# Fitting a nanobody to the RelE toxin

How does a binder grip a surface where greasy side chains lie among charged ones? Burying hydrocarbon is generally favorable, but a charge stripped of water needs a suitable partner in return. This is the problem posed by a site on the addiction module toxin RelE, from Bacteria candidate phyla, and the binder facing it is a nanobody. All structures and binding effects described here are computed rather than measured.

Target sequence: MMEFLYHDGIKNEIAATERRFRNIQQAISAFERLCEVQFNPMLPKQVIAPAKLHRVTQNDIWTMWKVELVVSNSGLRPNQYPRVWFAVKGSVLVFLCFSTHMDNYNTKECTDVALSRVTDFF

Starting nanobody: QVQLQESGGGLVQAGGSLRLSCTTSGFTSSGYGLSWFRQAPGEEREFVGKIYTVIDNAKYADSVKGRFTISRDNAKNTFYLQMNSLKTEDTAVYYCAANDGRTTYYYWGQGTQVTVSS

Folding the sequences together gives this model.
Amino acid sequence: MMEFLYHDGIKNEIAATERRFRNIQQAISAFERLCEVQFNPMLPKQVIAPAKLHRVTQNDIWTMWKVELVVSNSGLRPNQYPRVWFAVKGSVLVFLCFSTHMDNYNTKECTDVALSRVTDFF
Amino acid sequence: QVQLQESGGGLVQAGGSLRLSCTTSGFTSSGYGLSWFRQAPGEEREFVGKIYTVIDNAKYADSVKGRFTISRDNAKNTFYLQMNSLKTEDTAVYYCAANDGRTTYYYWGQGTQVTVSS
């Protein structure tokens, strides 16, 4: 069973987005269920669409990923879906950064932020 | 309901050591953050360090790195702050705190006084 942790920074980013758009927490909870299967250390199975999931970097301890989070019935259009950075070590998954169209999906800046935040866990 | 209780505060001479304990109960999920904060008179509450219930290593404020160590004993629902090489500027009320890994809401203990004399 995987354990899911959230950096305080992503909690604030999610909360800010929820002021404008519905179902963000529902989408994250649904994504957690996919991660239980995809990143299962015993028998992983690919259930997240490969076009939406990208490995950002890895080391001997953890692997960092970025995903396009599908948020149905949110008020967001499909080209506005947020991007989420997270890292996986064994059965622990930590959510690190949440970026939307409102901040122009600055991928390099968000990757740098996620790299800084991951050190609070691993 | 989440509850936290600190113990182990007291008077210690500079250069000495002290261990604080925080007993926890009422956790409703896994993945809680377990933190120590401190507050000196007239100052804002300051972060000391944090460990998660599901991660073994801890993180510390720069002012205490190398001197303070956080550990946990999940079987006893307790986490600790080992304070070594104490300085007079470490004098404060020390609080333990817990937060659900998914929210920014913090549950707080009542605090325990640590006084470091020169």
């Amino acid at each position: 069973m995987m354990e899911f942790l959230y950096h305080d920074g992503i909690k604030n980013e999610i909360a800010a987005t929820e002021r404008r758009f519905r179902n963000i927490q529902q989408a994250i909870s649904a994504f957690e269920r996919l991660c239980e299967v995809q990143f299962n250390p015993m028998l992983p199975k690919q259930v997240i669409a490969p076009a939406k999931l990208h490995r950002v970097t890895q080391n001997d301890i953890w692997t960092m990923w970025k995903v396009e989070l599908v948020v149905s019935n949110s008020g967001l259009r499909p080209n506005q879906y947020p991007r989420v950075w997270f890292a996986v070590k064994g059965s622990v998954l930590v959510f690190l950064c949440f970026s939307t169209h409102m901040d122009n999906y600055n991928t390099k800046e968000c990757t740098d932020v996620a790299l800084s935040r991951v050190t609070d866990f691993f | 309901q989440v509850q936290l209780q600190e113990s182990g505060g007291g008077l210690v001479q500079a250069g000495g050591s002290l261990r604080l304990s925080c007993t926890t109960s009422g956790f409703t999920s896994s993945g809680y953050g377990l933190s120590w904060f401190r507050q000196a008179p007239g100052e804002e509450r300051e972060f000391v360090g944090k460990i998660y219930t599901v991660i073994d290593n801890a993180k510390y404020a720069d002012s205490v790195k190398g001197r303070f160590t956080i550990s946990r004993d999940n079987a006893k629902n307790t986490f600790y702050l080992q304070m070594n090489s104490l300085k007079t500027e470490d004098t404060a009320v020390y609080y333990c705190a817990a937060n659900d890994g998914r929210t920014t809401y913090y549950y707080w203990g009542q605090g325990t006084q640590v006084t470091v004399s020169s």

Numbering runs sequentially along each chain and follows no antibody scheme. Each variant is made from, and compared with, the best design so far, called the template.

## N57M+Y106N

Q: What happens when N57M puts methionine in CDR2 and Y106N puts asparagine in CDR3?

A: The pair is predicted to destabilize the complex greatly. In the template, binder N57 only grazes target F121 and F122, while Y106 hydrogen-bonds to target D8. Asparagine may be too short to keep that bond, but the variant has no reliable docked structure in which to check.

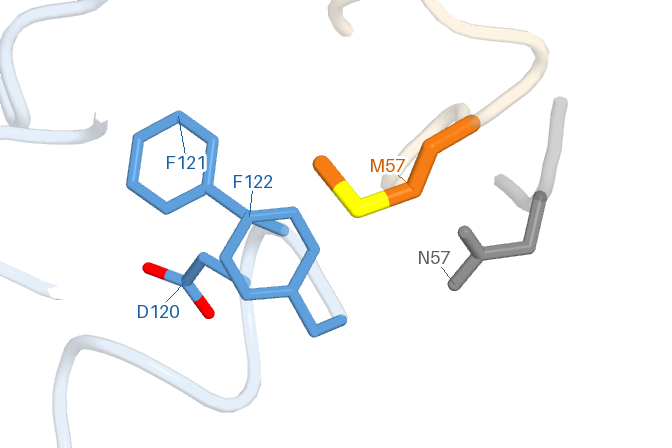
N57M near target D120, F121 and F122, with the old side chain gray, the new one orange and target residues blue. Here and below, any dashes link polar atoms that lie close in one sampled model; the text goes by what most predictions agree on, which may be fewer bonds.

## V54L+N57D

Q: How does CDR2 respond to V54L+N57D, a longer hydrophobic side chain and a new acid?

A: A large destabilization is predicted, and the binding mode becomes uncertain. Binder V54 rests against target E3 and L5, where leucine may fit differently. N57D could also bring a charge near the target's F121 and F122 rings, which are poor replacements for water.

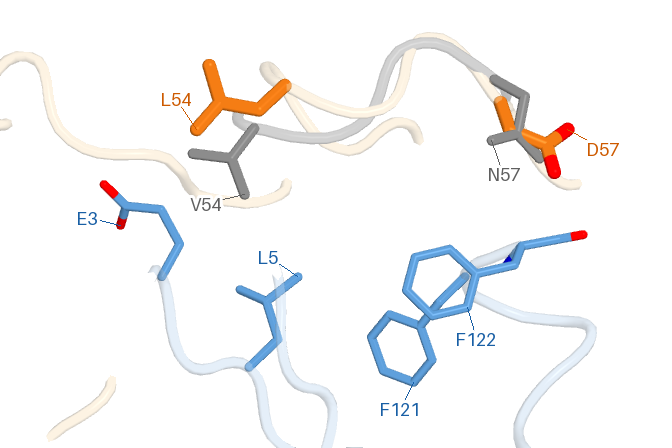
V54L+N57D overlaid on the template's pose, with target E3, L5, F121 and F122.

## S30N+T103A

Q: What follows from S30N in CDR1 together with T103A in CDR3?

A: This variant is predicted to be far less stable in complex and cannot be placed reliably. Binder S30 hydrogen-bonds to target E3, and a longer amide may upset that geometry. Binder T103 bonds to target K11 through its backbone, which alanine retains, so any effect there is probably indirect.

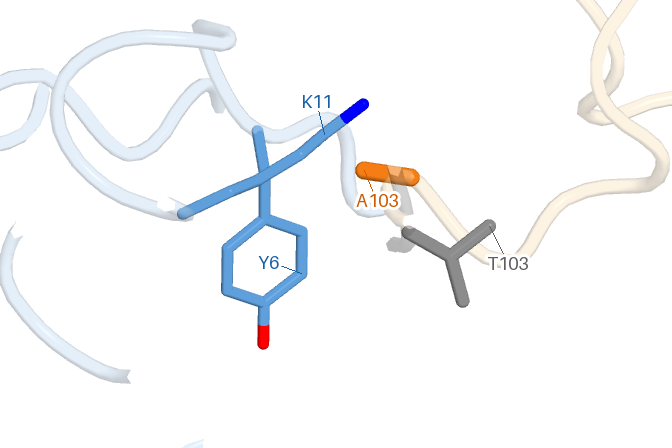
T103A superimposed on the template's pose, beside target Y6 and K11.

## V54T+T104A

Q: V54T adds a hydroxyl to CDR2, and T104A removes one from CDR3. What is the balance?

A: Together they are predicted to destabilize the complex severely, leaving no trustworthy pose. Threonine keeps valine's shape but would bring polarity toward target L5. Alanine offers less surface than binder T104, which leans on target K11. Either could weaken the packing.

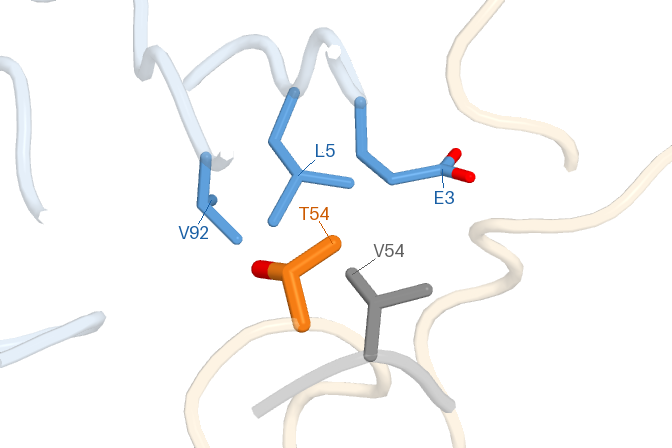
V54T laid onto the template's pose, with target E3, L5 and V92.

## Y52D+G101K

Q: What do two new charges do, Y52D in CDR2 and G101K in CDR3?

A: The modelled complex is strongly destabilized, and its arrangement is unclear. Binder Y52 covers target L5 and F121, an unwelcoming place for a carboxylate. Binder G101 makes backbone hydrogen bonds to target K11 and the main chain of target Y6, a close approach that lysine may obstruct.

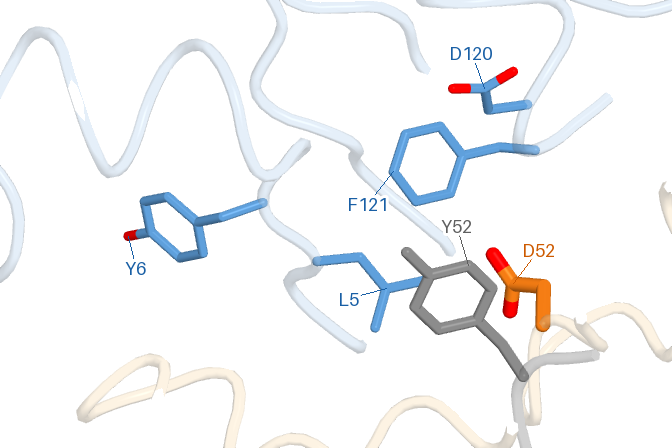
Y52D overlaid on the template's pose, among target L5, Y6, D120 and F121.

## Y52L+R102S

Q: And if position 52 stays hydrophobic, with Y52L accompanied by R102S in CDR3?

A: The prediction is a much less stable complex, with no dependable orientation. Leucine lacks the broad ring that meets target L5 and F121. Serine can reproduce neither binder R102's salt bridge to target E32 nor its long contact surface against target Y6. The two possible costs cannot be separated.

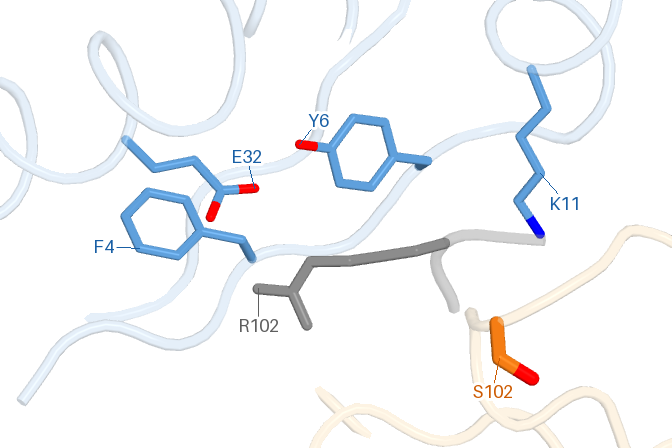
R102S placed on the template's pose, with target F4, Y6, K11 and E32.

## Y52I+V54T

Q: How do two beta-branched replacements in CDR2, Y52I+V54T, fare?

A: They are predicted to destabilize the complex sharply. Binder Y52 and V54 both touch target L5, so removing the ring while adding a hydroxyl may erode one shared hydrophobic patch. No convincing pose emerges to confirm this, and the starting design remains the template.

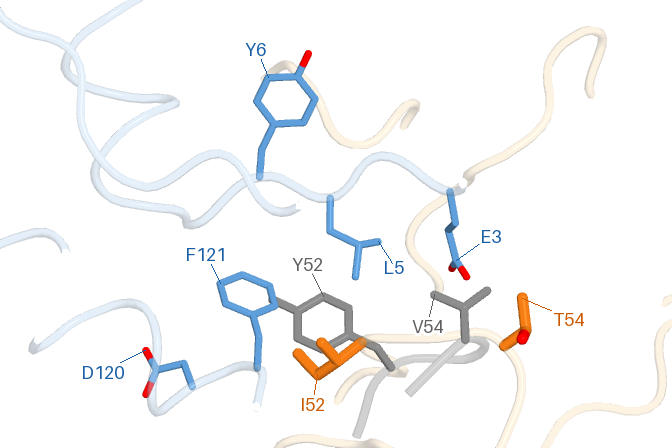
Y52I+V54T with target E3, L5, Y6, D120 and F121.

## G31S+N99E

Q: What comes of adding a small side chain to CDR1 with G31S and an acid to CDR3 with N99E?

A: The pair is predicted to stabilize the complex and becomes the template. Both original residues make only marginal contact. Now binder S31 hydrogen-bonds to target E3 and touches target L5, while E99 forms a salt bridge with target K11, despite lying near the like charge of target D8.

Elsewhere, binder V54 reaches target V92 and binder R102 gains hydrogen bonds to target Q25. The benefit may therefore be spread across the interface, and neither substitution can claim it alone.

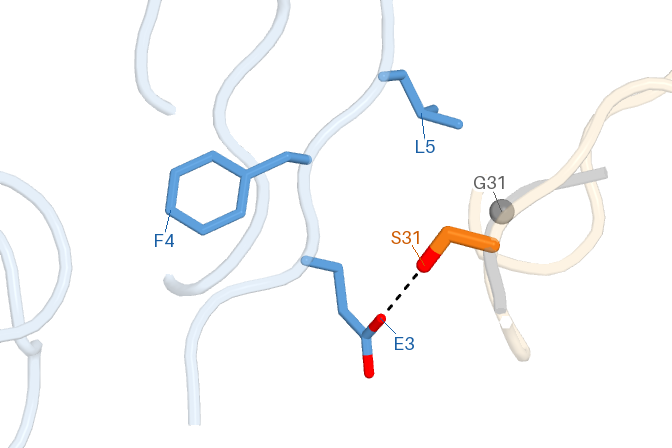
G31S beside target E3, F4 and L5.

## K50E+T104Y

Q: What about a charge reversal in CDR2, K50E, with a ring in CDR3, T104Y?

A: Predicted stability falls steeply, and the nanobody finds no well-defined placement. Binder K50 lies just within reach of target D8, which glutamate would tend to repel. Tyrosine may also be too bulky where T104 meets target K11.

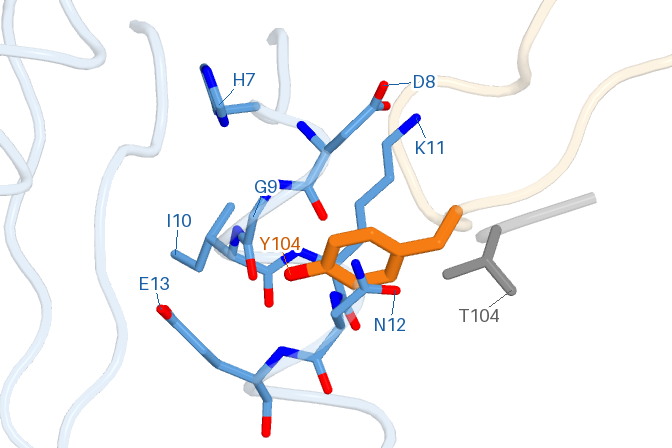
T104Y overlaid on the template's pose, along target residues H7 through E13.

## Y52V+T104Y

Q: How does T104Y behave when its partner is Y52V instead?

A: This pair too is predicted to destabilize the complex greatly, with the pose unresolved. Valine would cover less of target L5 and F121 than tyrosine does. Suspicion of T104Y grows, although each of its partners could explain the loss alone.

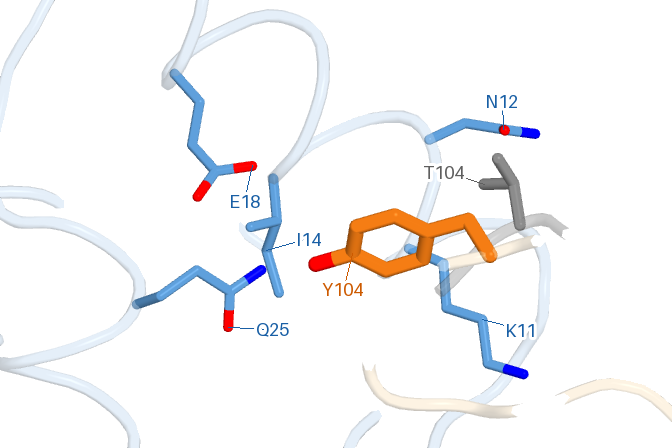
T104Y set on the template's pose, with target K11, N12, I14, E18 and Q25.

## Y32F+Y106R

Q: What results from replacing two tyrosines, Y32F in CDR1 and Y106R in CDR3?

A: The complex is predicted to be more stable, and both substitutions are carried forward. The contacts do not explain why. Binder position 32 skims target L5 before and after, and R106 only brushes target D8, to which tyrosine makes a hydrogen bond. Binder I55 also loses contact with target F122, and T103 loses its backbone bond to target K11. Longer-range attraction between arginine and target D8 is one possibility.

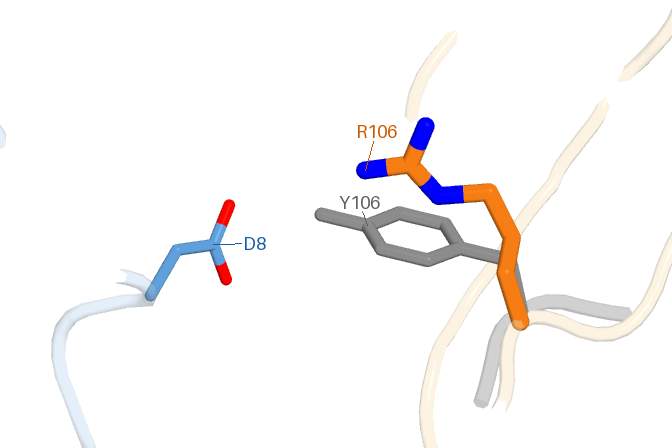
Y106R next to target D8.

## S31F+E99I

Q: Suppose two polar residues turn hydrophobic, through S31F+E99I. What then?

A: The variant is predicted to destabilize the complex. Binder F31 holds no steady contact, giving up serine's hydrogen bond to target E3 and its packing on target L5. I99 removes the acid near target D8 but scarcely reaches target K11, which binder T104 also releases. New contacts from binder F32 to target L5 and from R102 to target S29 apparently do not compensate.

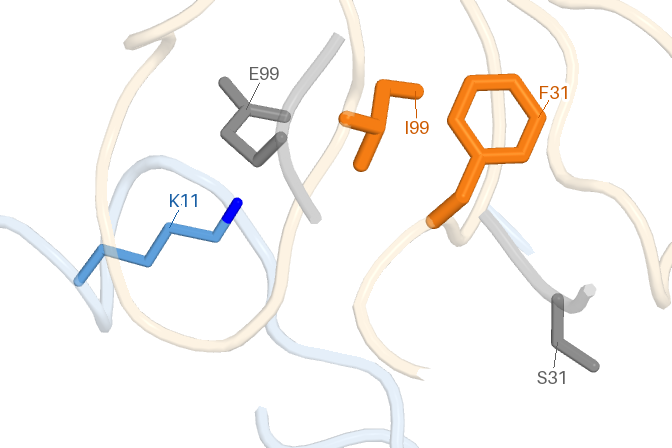
S31F+E99I with target K11, the template laid onto the variant's pose.

## V54A+K59R

Q: Within CDR2, what does trimming a side chain with V54A and exchanging bases with K59R do?

A: The computed complex is destabilized. Binder A54 still touches target E3 but no longer L5 or V92. R59 trades lysine's hydrogen bond to the backbone of target T119 for a salt bridge, packing and a backbone hydrogen bond with target D120. The lost hydrophobic contact plausibly outweighs these polar gains.

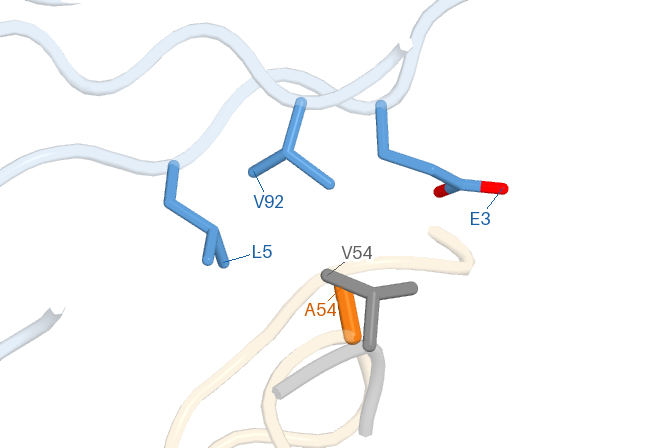
V54A facing target E3, L5 and V92.

## S31G+T103S

Q: What happens when S31G restores glycine in CDR1 and T103S removes a methyl group in CDR3?

A: These substitutions are predicted to stabilize the complex, giving a new template. Binder G31 gives up serine's hydrogen bond to target E3 and its packing against target L5, while position 103 stays at the fringe of target K11. The contacts offer no reason for the gain, and loop conformation may be involved. The serine's contacts, at least, appear dispensable here.

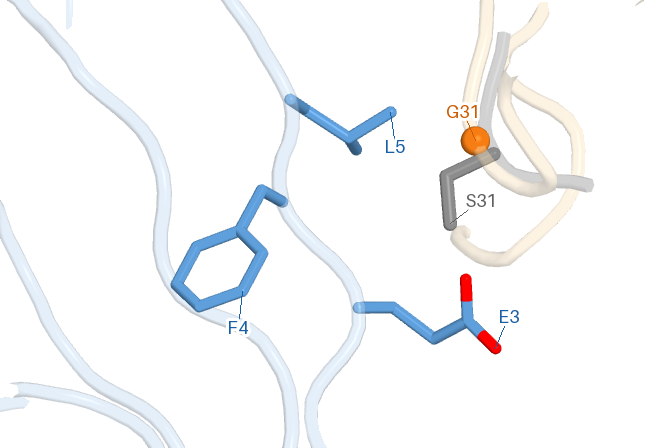
S31G alongside target E3, F4 and L5.

## V54I+T104R

Q: How does the interface take two larger side chains, V54I+T104R?

A: A large loss of stability is predicted. Binder I54 keeps valine's partners, target E3, L5 and V92, but neighboring I55 loses target V92. R104 touches target K11 without threonine's contact to target N12, and binder R102 loses its hydrogen bond to target Y6. Although binder N57 gains a bond to the backbone of target D120, the added bulk may displace both loops.

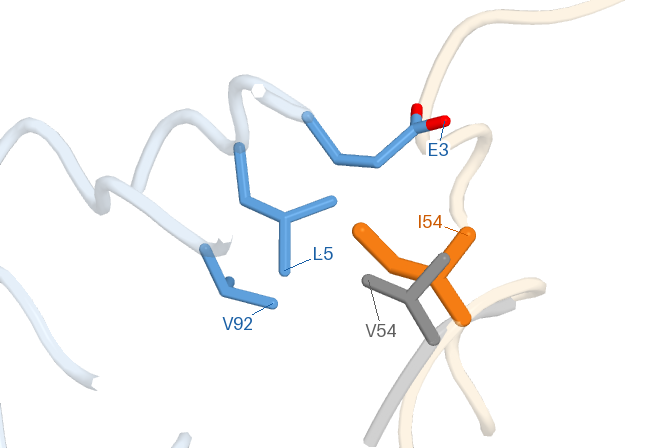
V54I against target E3, L5 and V92.

## F32Y+R106Y

Q: What does returning both tyrosines, F32Y+R106Y, do in this template?

A: It is predicted to destabilize the complex greatly, although the contacts hardly change. Binder position 32 loses its faint touch on target L5, and Y106, like arginine, merely grazes target D8. This agrees with the earlier preference for F32 with R106, without revealing which matters more.

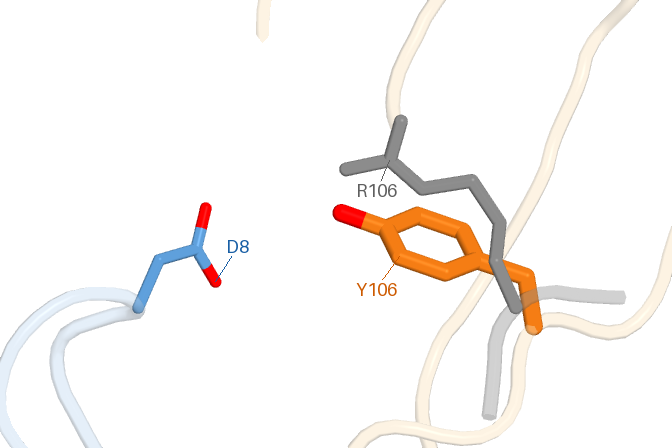
R106Y near target D8.

## V54D+E99Q

Q: V54D adds an acid to CDR2 while E99Q neutralizes one in CDR3. How does the exchange go?

A: The complex is predicted to be heavily destabilized, with no credible pose. Aspartate would face the like charge of target E3 and the hydrocarbon of target L5 and V92. Glutamine would relieve repulsion from target D8 but forfeit the salt bridge to target K11.

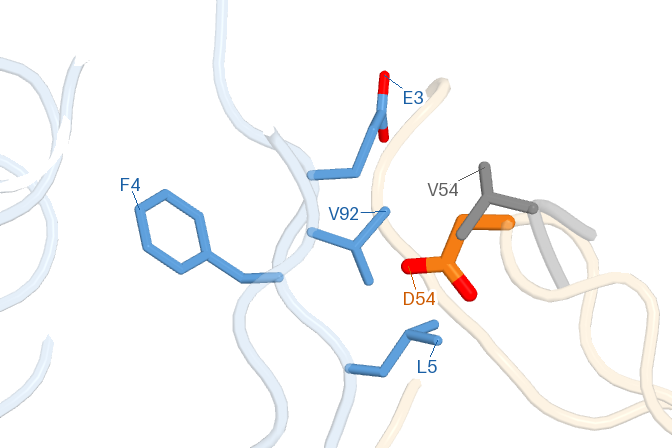
V54D overlaid on the template's pose, with target E3, F4, L5 and V92.

## Y32F+N99E+T103S+Y106R

The best design is the template left by S31G+T103S. It carries four substitutions, position 31 having returned to glycine. Its complex is predicted to be far more stable than the starting one, with moderate confidence in the modelled interface.

Final nanobody: QVQLQESGGGLVQAGGSLRLSCTTSGFTSSGFGLSWFRQAPGEEREFVGKIYTVIDNAKYADSVKGRFTISRDNAKNTFYLQMNSLKTEDTAVYYCAAEDGRSTYRYWGQGTQVTVSS

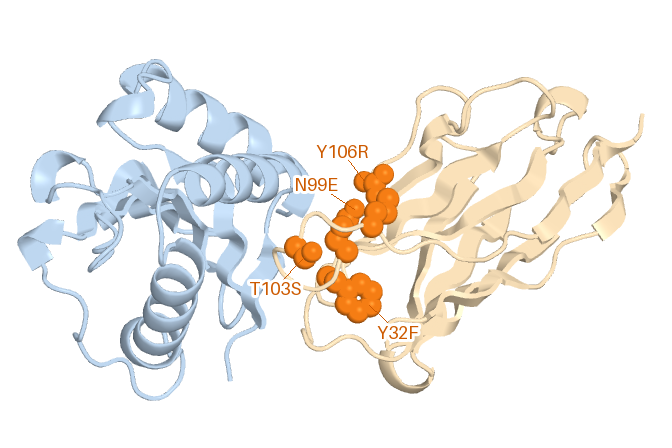
The whole final complex, with the target pale blue, the binder pale orange and side chains that differ from the start as orange spheres.

## What this target asks of a binder

The predictions favor a hydrophobic CDR2, with binder Y52, V54 and I55 covering target L5, V92 and F121. Every variant replacing the tyrosine at 52 or the valine at 54 fares worse, though always with a second substitution present.

Around that patch, they favor complementary charges: binder K50 with target D8, K59 with target D120, E99 with target K11, and R102 with target E32. That arginine also engages target Y6, Q25, I28 and S29. Compact residues suit the close approaches, where binder S30 hydrogen-bonds to target E3, the G101 backbone bonds to target K11, and T104 rests on target K11 and N12. Binder F32 with R106, and G31 with S103, are favored as pairs despite little direct contact.

The models argue against polar groups in the hydrophobic patch, bulk at binder positions 101 and 104, and giving up the salt bridges at 99 and 102. They favor preserving the fit of the whole interface over adding any single contact.